# Editing a minibinder against a strand edge of OmpF

The binder covers the last β-strand of the target, the loop leading into it and part of the strand alongside. This surface offers backbone groups for strand pairing, along with valine, leucine and aromatic side chains and an acidic patch in the loop. The target is a segment of bacterial outer membrane protein F (OmpF), a porin.

Target sequence: MNFGAGFSSSNRTNQQKAFSTAEGDKAQAWNVGAKYDANNVYLAVMYAETQNMTPYGDASNTIANKTRDIEITAQYQFDFGLRPSLGYVQSKGKDLNANGDNQDLLKYVSVGSYYYFNKNMSTYVDYKINLLDENDFTRANGLNTDDVVGVGLVYQF

Starting binder, 64 residues: DERIVYRYENDKPRLEIVLERFHEDGKKRYRLTIHLEFDATLDDVDEVIEEAFEQAKRLIKEVL

Every structure and binding outcome here is computed, not measured.

The binder's third strand runs antiparallel to the target's last. Binder Y30, L32, I34, L36, F38 and A40 form backbone hydrogen bonds with target F157, Y155, L153, V151, V149 and D147, respectively. Each step applies script-chosen edits to the incumbent, the best design so far, and is compared with it. Edits always name binder residues.

## Step 1: Y30V/L36F

Y30 lies against target F157, and L36 against target V151. The modelled interface deteriorates sharply, and no reliable binding pose emerges. Shrinking one side chain while enlarging the other may spoil the fit, though either edit could be responsible.

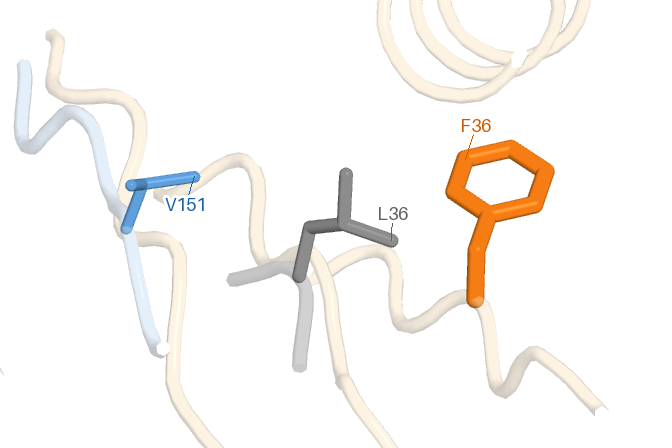
L36F overlaid on the earlier pose near target V151, with the old side chain gray, the new one orange and target residues blue. Only one of the repeated predictions is pictured each time, with dashes for its possible hydrogen bonds; the text follows the consensus of the predictions, so the two can differ.

## Step 2: I17V/R31E/H35D/A40P

I17, in the second strand, has no steady target contact. R31 hydrogen-bonds to target Q156 and touches V154, H35 hydrogen-bonds to target Y124, and loop residue A40 rests on target Y127 and D147. The set is predicted to be strongly deleterious. With the binder's placement uncertain, no single cause can be identified.

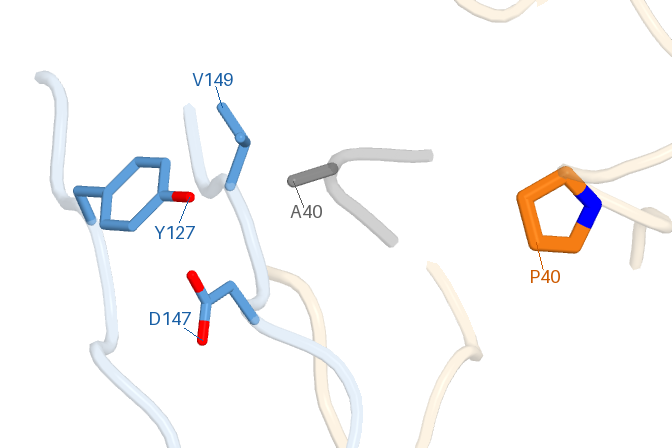
A40P overlaid on the earlier pose beside target Y127, D147 and V149.

## Step 3: H35P/K57L

H35 both touches and hydrogen-bonds to target Y124, while K57, in the helix, has no lasting contact. The modelled interface deteriorates greatly, leaving no trustworthy pose. Proline lacks an amide hydrogen and fits poorly within a strand, making it the likelier cause.

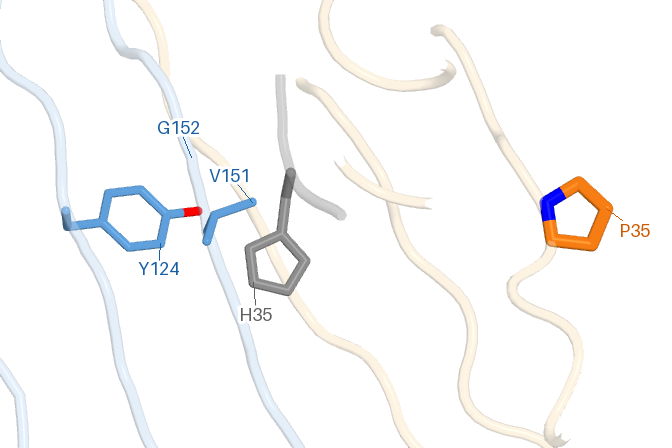
H35P overlaid on the earlier pose with target Y124, V151 and G152.

## Step 4: L36Q/E37P/F38W/D39M

These consecutive strand residues touch target V151, V148, V149 and D146, respectively. The edits are predicted to be highly deleterious, and the binder has no dependable placement. A proline, a polar replacement for leucine and a larger ring could each disturb strand pairing.

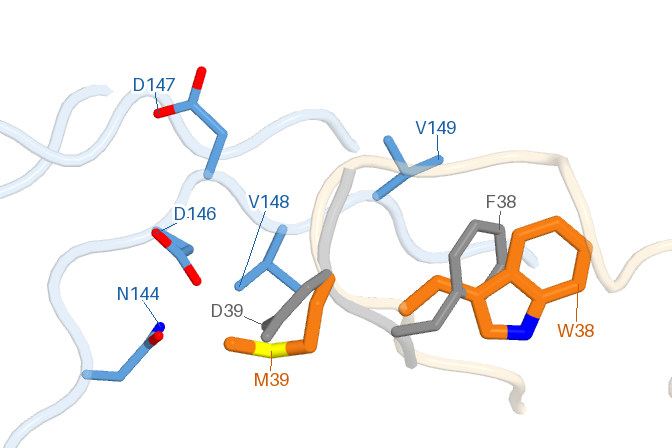
D39M and F38W with target N144 and D146 through V149.

## Step 5: L32Y/L36Q

L32 pairs with target Y155 through its backbone, and L36 covers target V151. The modelled interface deteriorates severely and the pose becomes uncertain. Glutamine may be too polar beside valine, or tyrosine too bulky at 32.

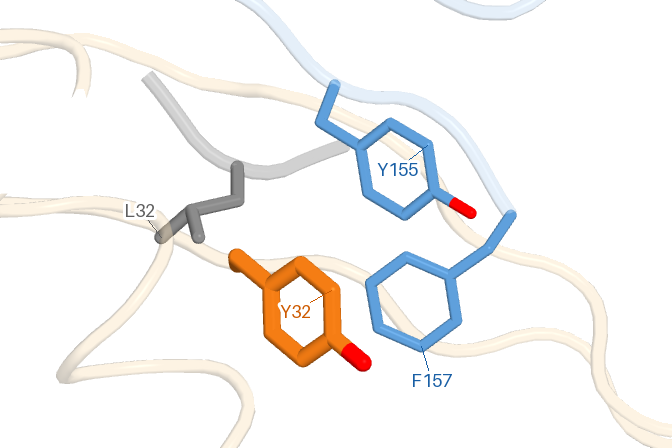
L32Y overlaid on the earlier pose near target Y155 and F157.

## Step 6: D39N/A40P

D39 sits close to the like charge of target D146, and A40 bonds to the backbone of target D147. The pair is predicted to be neutral, so the incumbent stays. N39 hydrogen-bonds to D146. P40 loses the backbone bond but touches target Y127, D147, V148 and V149. Relieved repulsion and broader packing may offset the lost bond.

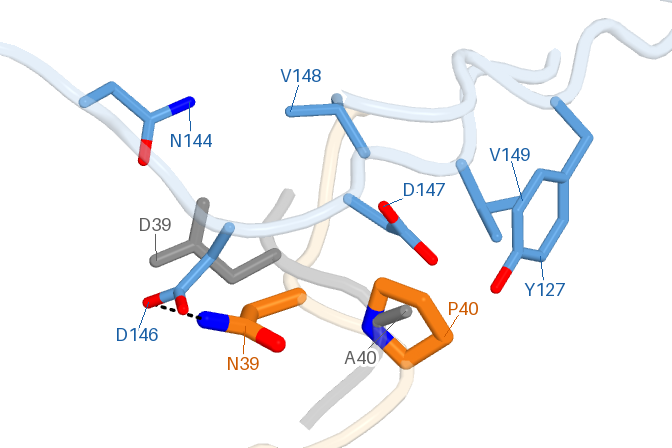
A40P and D39N among target Y127, N144 and D146 through V149.

## Step 7: D11E/H35P/D39S/R58E

H35 bonds to target Y124 and D39 lies against target D146. Loop residue D11 and helix residue R58 make no steady contact. The modelled interface deteriorates sharply, with no credible pose. The mid-strand proline, shared with step 3, is again the leading suspect.

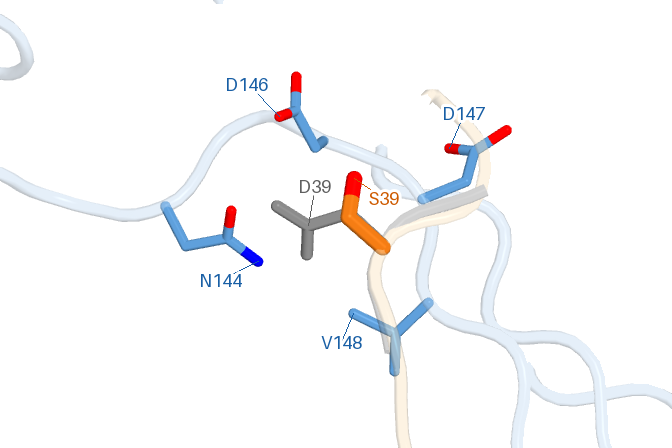
D39S near target N144, D146, D147 and V148.

## Step 8: F22A/Y30H/L36I/T41V

F22, in the second strand, touches target Q156. Y30 and L36 cover target F157 and V151, and loop residue T41 grazes target D146. The combination is predicted to be strongly deleterious, and the pose is unresolved. Losing aromatic bulk at 22 and 30 may matter, as may the altered branching at 36.

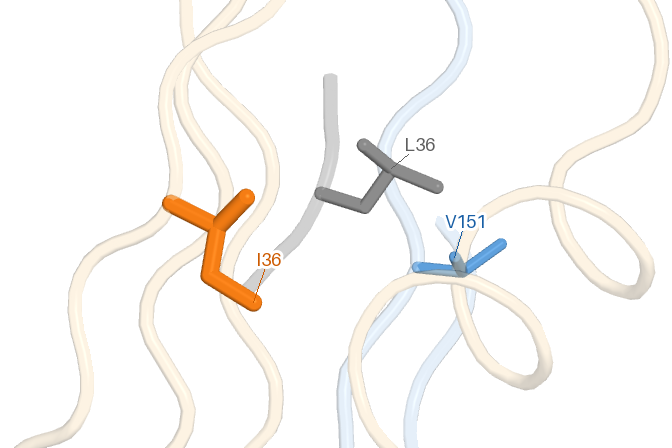
L36I overlaid on the earlier pose next to target V151.

## Step 9: R31L/L32Y/E37V/D39T

R31 engages target V154 and Q156, L32 pairs with target Y155, and E37 and D39 touch target V148 and D146. The modelled interface deteriorates greatly, without a reliable pose. Leucine cannot supply R31's side-chain hydrogen bond, and L32Y recurs from step 5, but neither is tested alone.

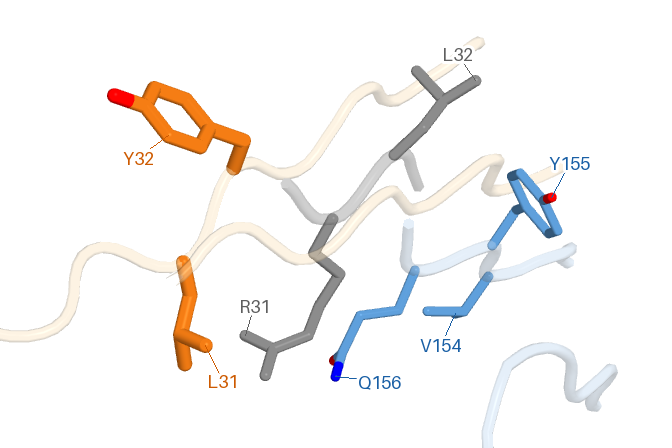
R31L and L32Y overlaid on the earlier pose along target V154, Y155 and Q156.

## Step 10: I17V/H35N

I17 has no steady target contact, while H35 leans on target Y124 and hydrogen-bonds to it. The modelled interface improves, and this variant becomes the incumbent, carrying both edits forward.

N35 keeps the hydrogen bond without the ring packing, and V17 still has no steady contact. Binder R29 gains a hydrogen bond to target N120, and R31 now packs against target Q156, while the F22–Q156 and T33–V154 packing fades. A compact amide may let the strand settle better, although V17 could contribute through the binder's fold.

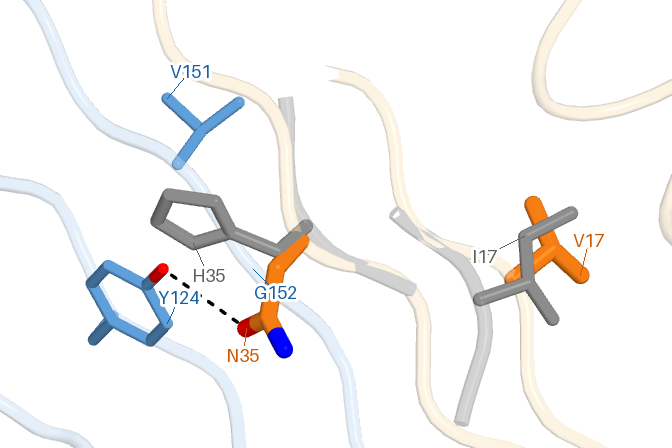
H35N and I17V, shown with target Y124, V151 and G152.

## Step 11: Y6F/A40P

Y6, in the first strand, has no lasting contact. A40 touches target Y127 and bonds to the backbone of D147. The pair is predicted to be highly deleterious, with no dependable pose. Proline removes that bond, this time without the N39 that may have compensated in step 6. Y6F or the changed incumbent could also matter.

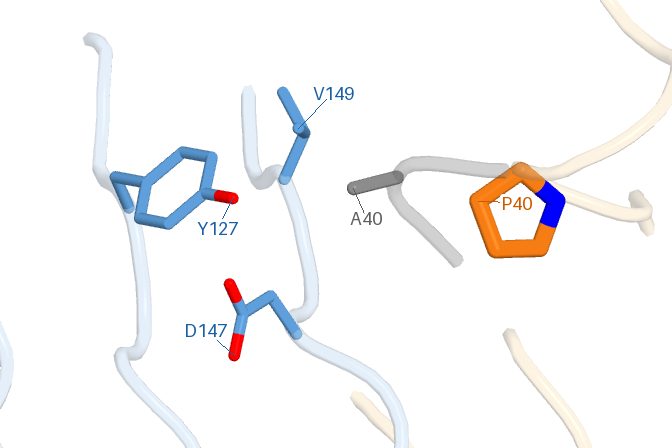
A40P overlaid on the earlier pose near target Y127, D147 and V149.

## Step 12: Y30Q/L36M/E37M/F38N

Y30, L36 and F38 cover target F157, V151 and V149. In this incumbent, E37 forms a salt bridge with target K128 and touches V148. The modelled interface deteriorates severely, leaving the placement uncertain. Removing two aromatic rings and a charge partner probably costs too much.

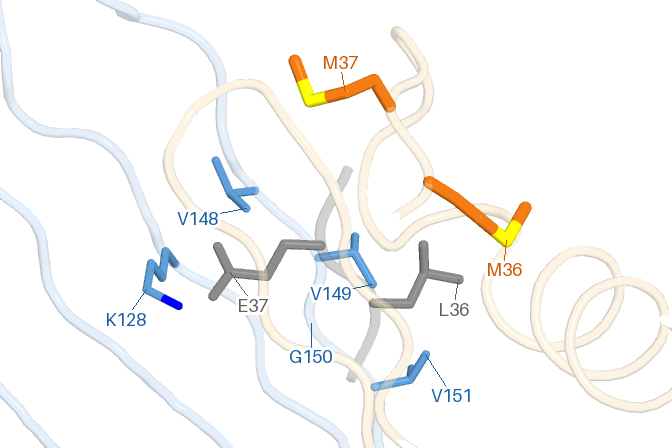
E37M and L36M overlaid on the earlier pose with target K128 and V148 through V151.

## Step 13: F22Q/R31A

F22 now only brushes target Q156, whereas R31 hydrogen-bonds to it and lies across both it and V154. The edits are predicted to be strongly deleterious, and no convincing pose forms. Alanine is probably too short to replace R31's contacts, and F22 may help support the binder's own sheet.

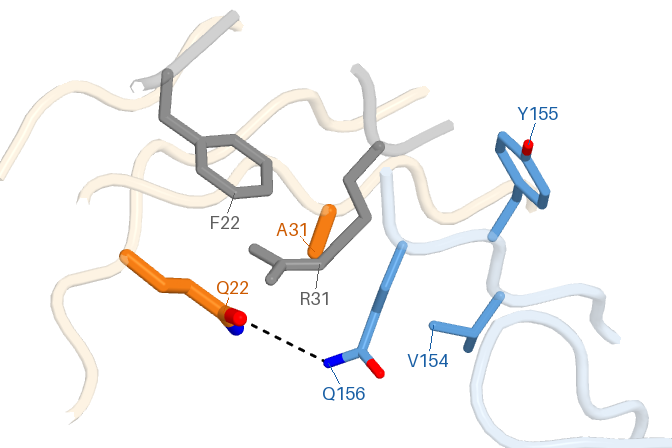
R31A and F22Q near target V154, Y155 and Q156.

## Step 14: R29Y/Y30A

R29, in the third strand, hydrogen-bonds to target N120, and Y30 rests on target F157. The modelled interface deteriorates sharply and the pose becomes unreliable. Losing the ring against F157 is a plausible cause, though R29Y cannot be excluded.

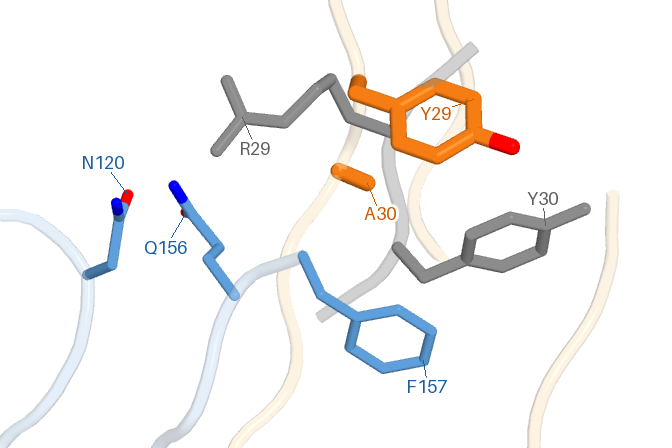
R29Y and Y30A overlaid on the earlier pose with target N120, Q156 and F157.

## Step 15: F22E/I34A

F22 grazes target Q156. I34 pairs with target L153 and, in this incumbent, also packs against it. The pair is predicted to be highly deleterious.

A34 keeps the backbone bond but loses the packing, and E22 has no steady contact. The R29–N120 bond and R31's packing on Q156 also disappear. This suggests that backbone pairing needs hydrophobic support, although the F22E edit may share the blame.

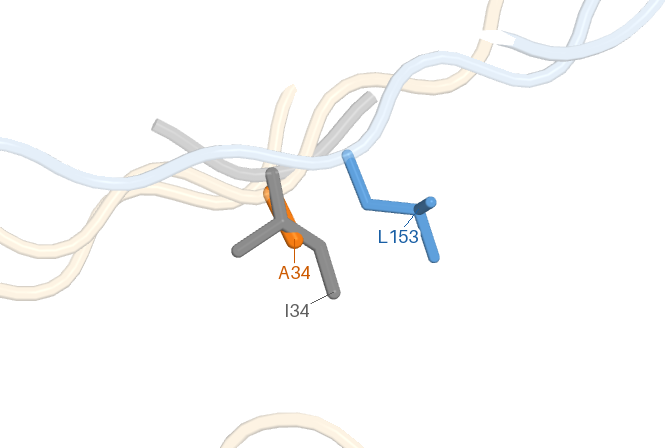
I34A opposite target L153.

## Step 16: R29T/L36N/A40I/T41K

R29 bonds to target N120, L36 covers target V151, A40 sits against target Y127 and D147, and T41 skims target D146. The modelled interface deteriorates greatly, with no trustworthy placement. Asparagine may be a poor partner for V151, and isoleucine may crowd the site A40 occupies.

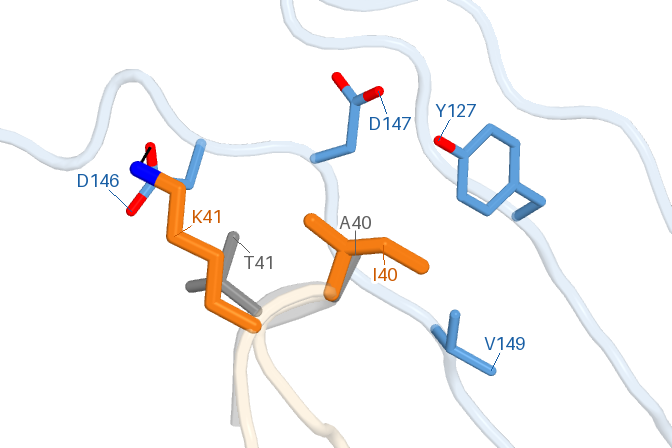
A40I and T41K near target Y127, D146, D147 and V149.

## Step 17: P13A/R31E/D39L/E51K

R31 contacts target V154 and Q156, and D39 lies close to acidic target D146. P13, in the second strand, and E51, in the helix, make no steady contact. The set is predicted to be beneficial, and all four edits pass into the new incumbent.

E31 keeps the packing and the Q156 hydrogen bond, so a positive charge seems unnecessary there, and R31E alone is unlikely to explain step 2. L39 only brushes target N144, D146, D147 and V148, but removes the like-charge pairing. Binder I60 gains contact with target F157, while the R29–N120 bond is lost. Charge relief may help, as may effects of A13 and K51 on the fold, but no edit is isolated.

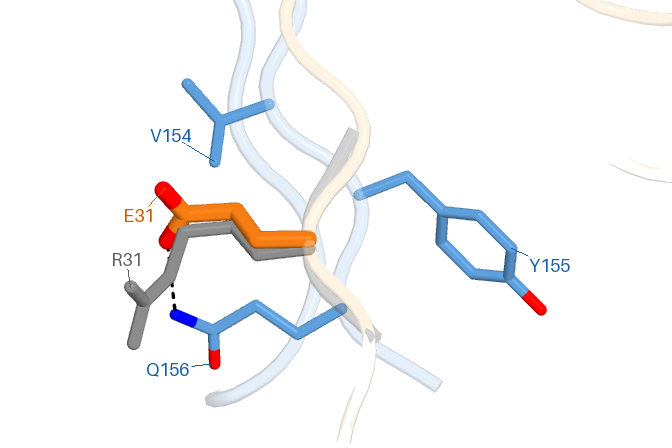
R31E beside target V154, Y155 and Q156.

## Step 18: Y30F/I34V/E37D/A40Q

Y30 and I34 cover target F157 and L153, E37 pairs with the charge of target K128, and A40 touches target Y127 and D147. The modelled interface deteriorates severely, and the pose is uncertain. Three edits are conservative, but shorter side chains may fall short of their partners, and glutamine may be too large at 40.

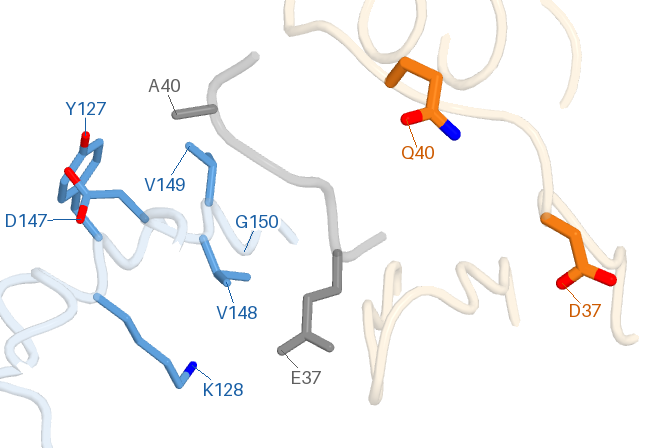
E37D and A40Q overlaid on the earlier pose with target Y127, K128 and D147 through G150.

## Step 19: E31K/F38L

E31 touches target V154 and hydrogen-bonds to Q156, while F38 pairs with and covers target V149. The edits are predicted to be strongly deleterious.

K31 keeps the packing but loses the hydrogen bond. L38 keeps its backbone bond but loses the packing. The R29–N120 bond returns, yet apparently cannot make up for these losses, either of which could dominate.

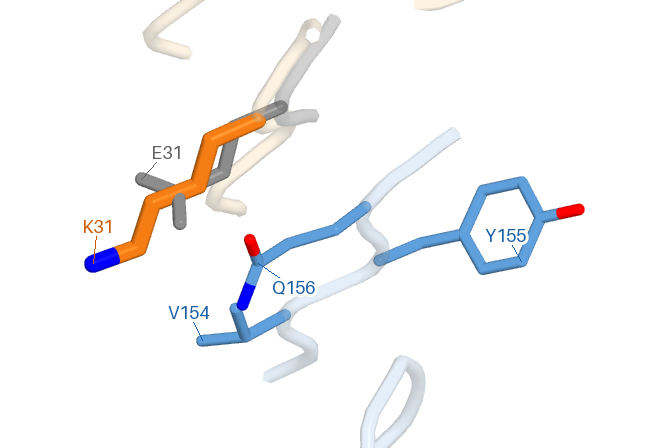
E31K alongside target V154, Y155 and Q156.

## The final design

The best design comes from step 17 and carries P13A/I17V/R31E/H35N/D39L/E51K. Its modelled interface is confidently placed and greatly improved over the start.

Final sequence: DERIVYRYENDKARLEVVLERFHEDGKKRYELTINLEFLATLDDVDEVIEKAFEQAKRLIKEVL

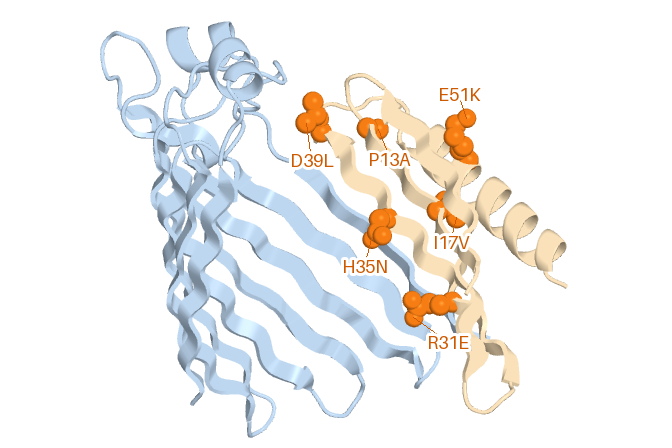
The final complex, with the target pale blue, the binder pale orange and side chains that differ from the start as orange spheres.

## What this target wants

The predictions favor an unbroken binder strand paired with target D147 through F157 and backed by hydrophobic side chains. Binder Y30, I34, L36 and F38 cover target F157, L153, V151 and V149, while L32 pairs with Y155. Binder L19 and I60 add packing around F157. A small alanine at 40 fits beside target Y127 and keeps the last backbone bond.

On the strand's other face, they favor polar partners: glutamate or arginine at 31 for target Q156, asparagine at 35 for Y124, and glutamate at 37 for K128. An uncharged residue at 39 may suit the acidic loop, though it does not guarantee a gain.

The predictions argue against proline within the pairing strand and against shrinking, enlarging or adding polarity to its hydrophobic side chains. Proline at 40 is tolerated only in the variant that also carries N39. Because every step combines edits, these preferences are inferences from groups of changes.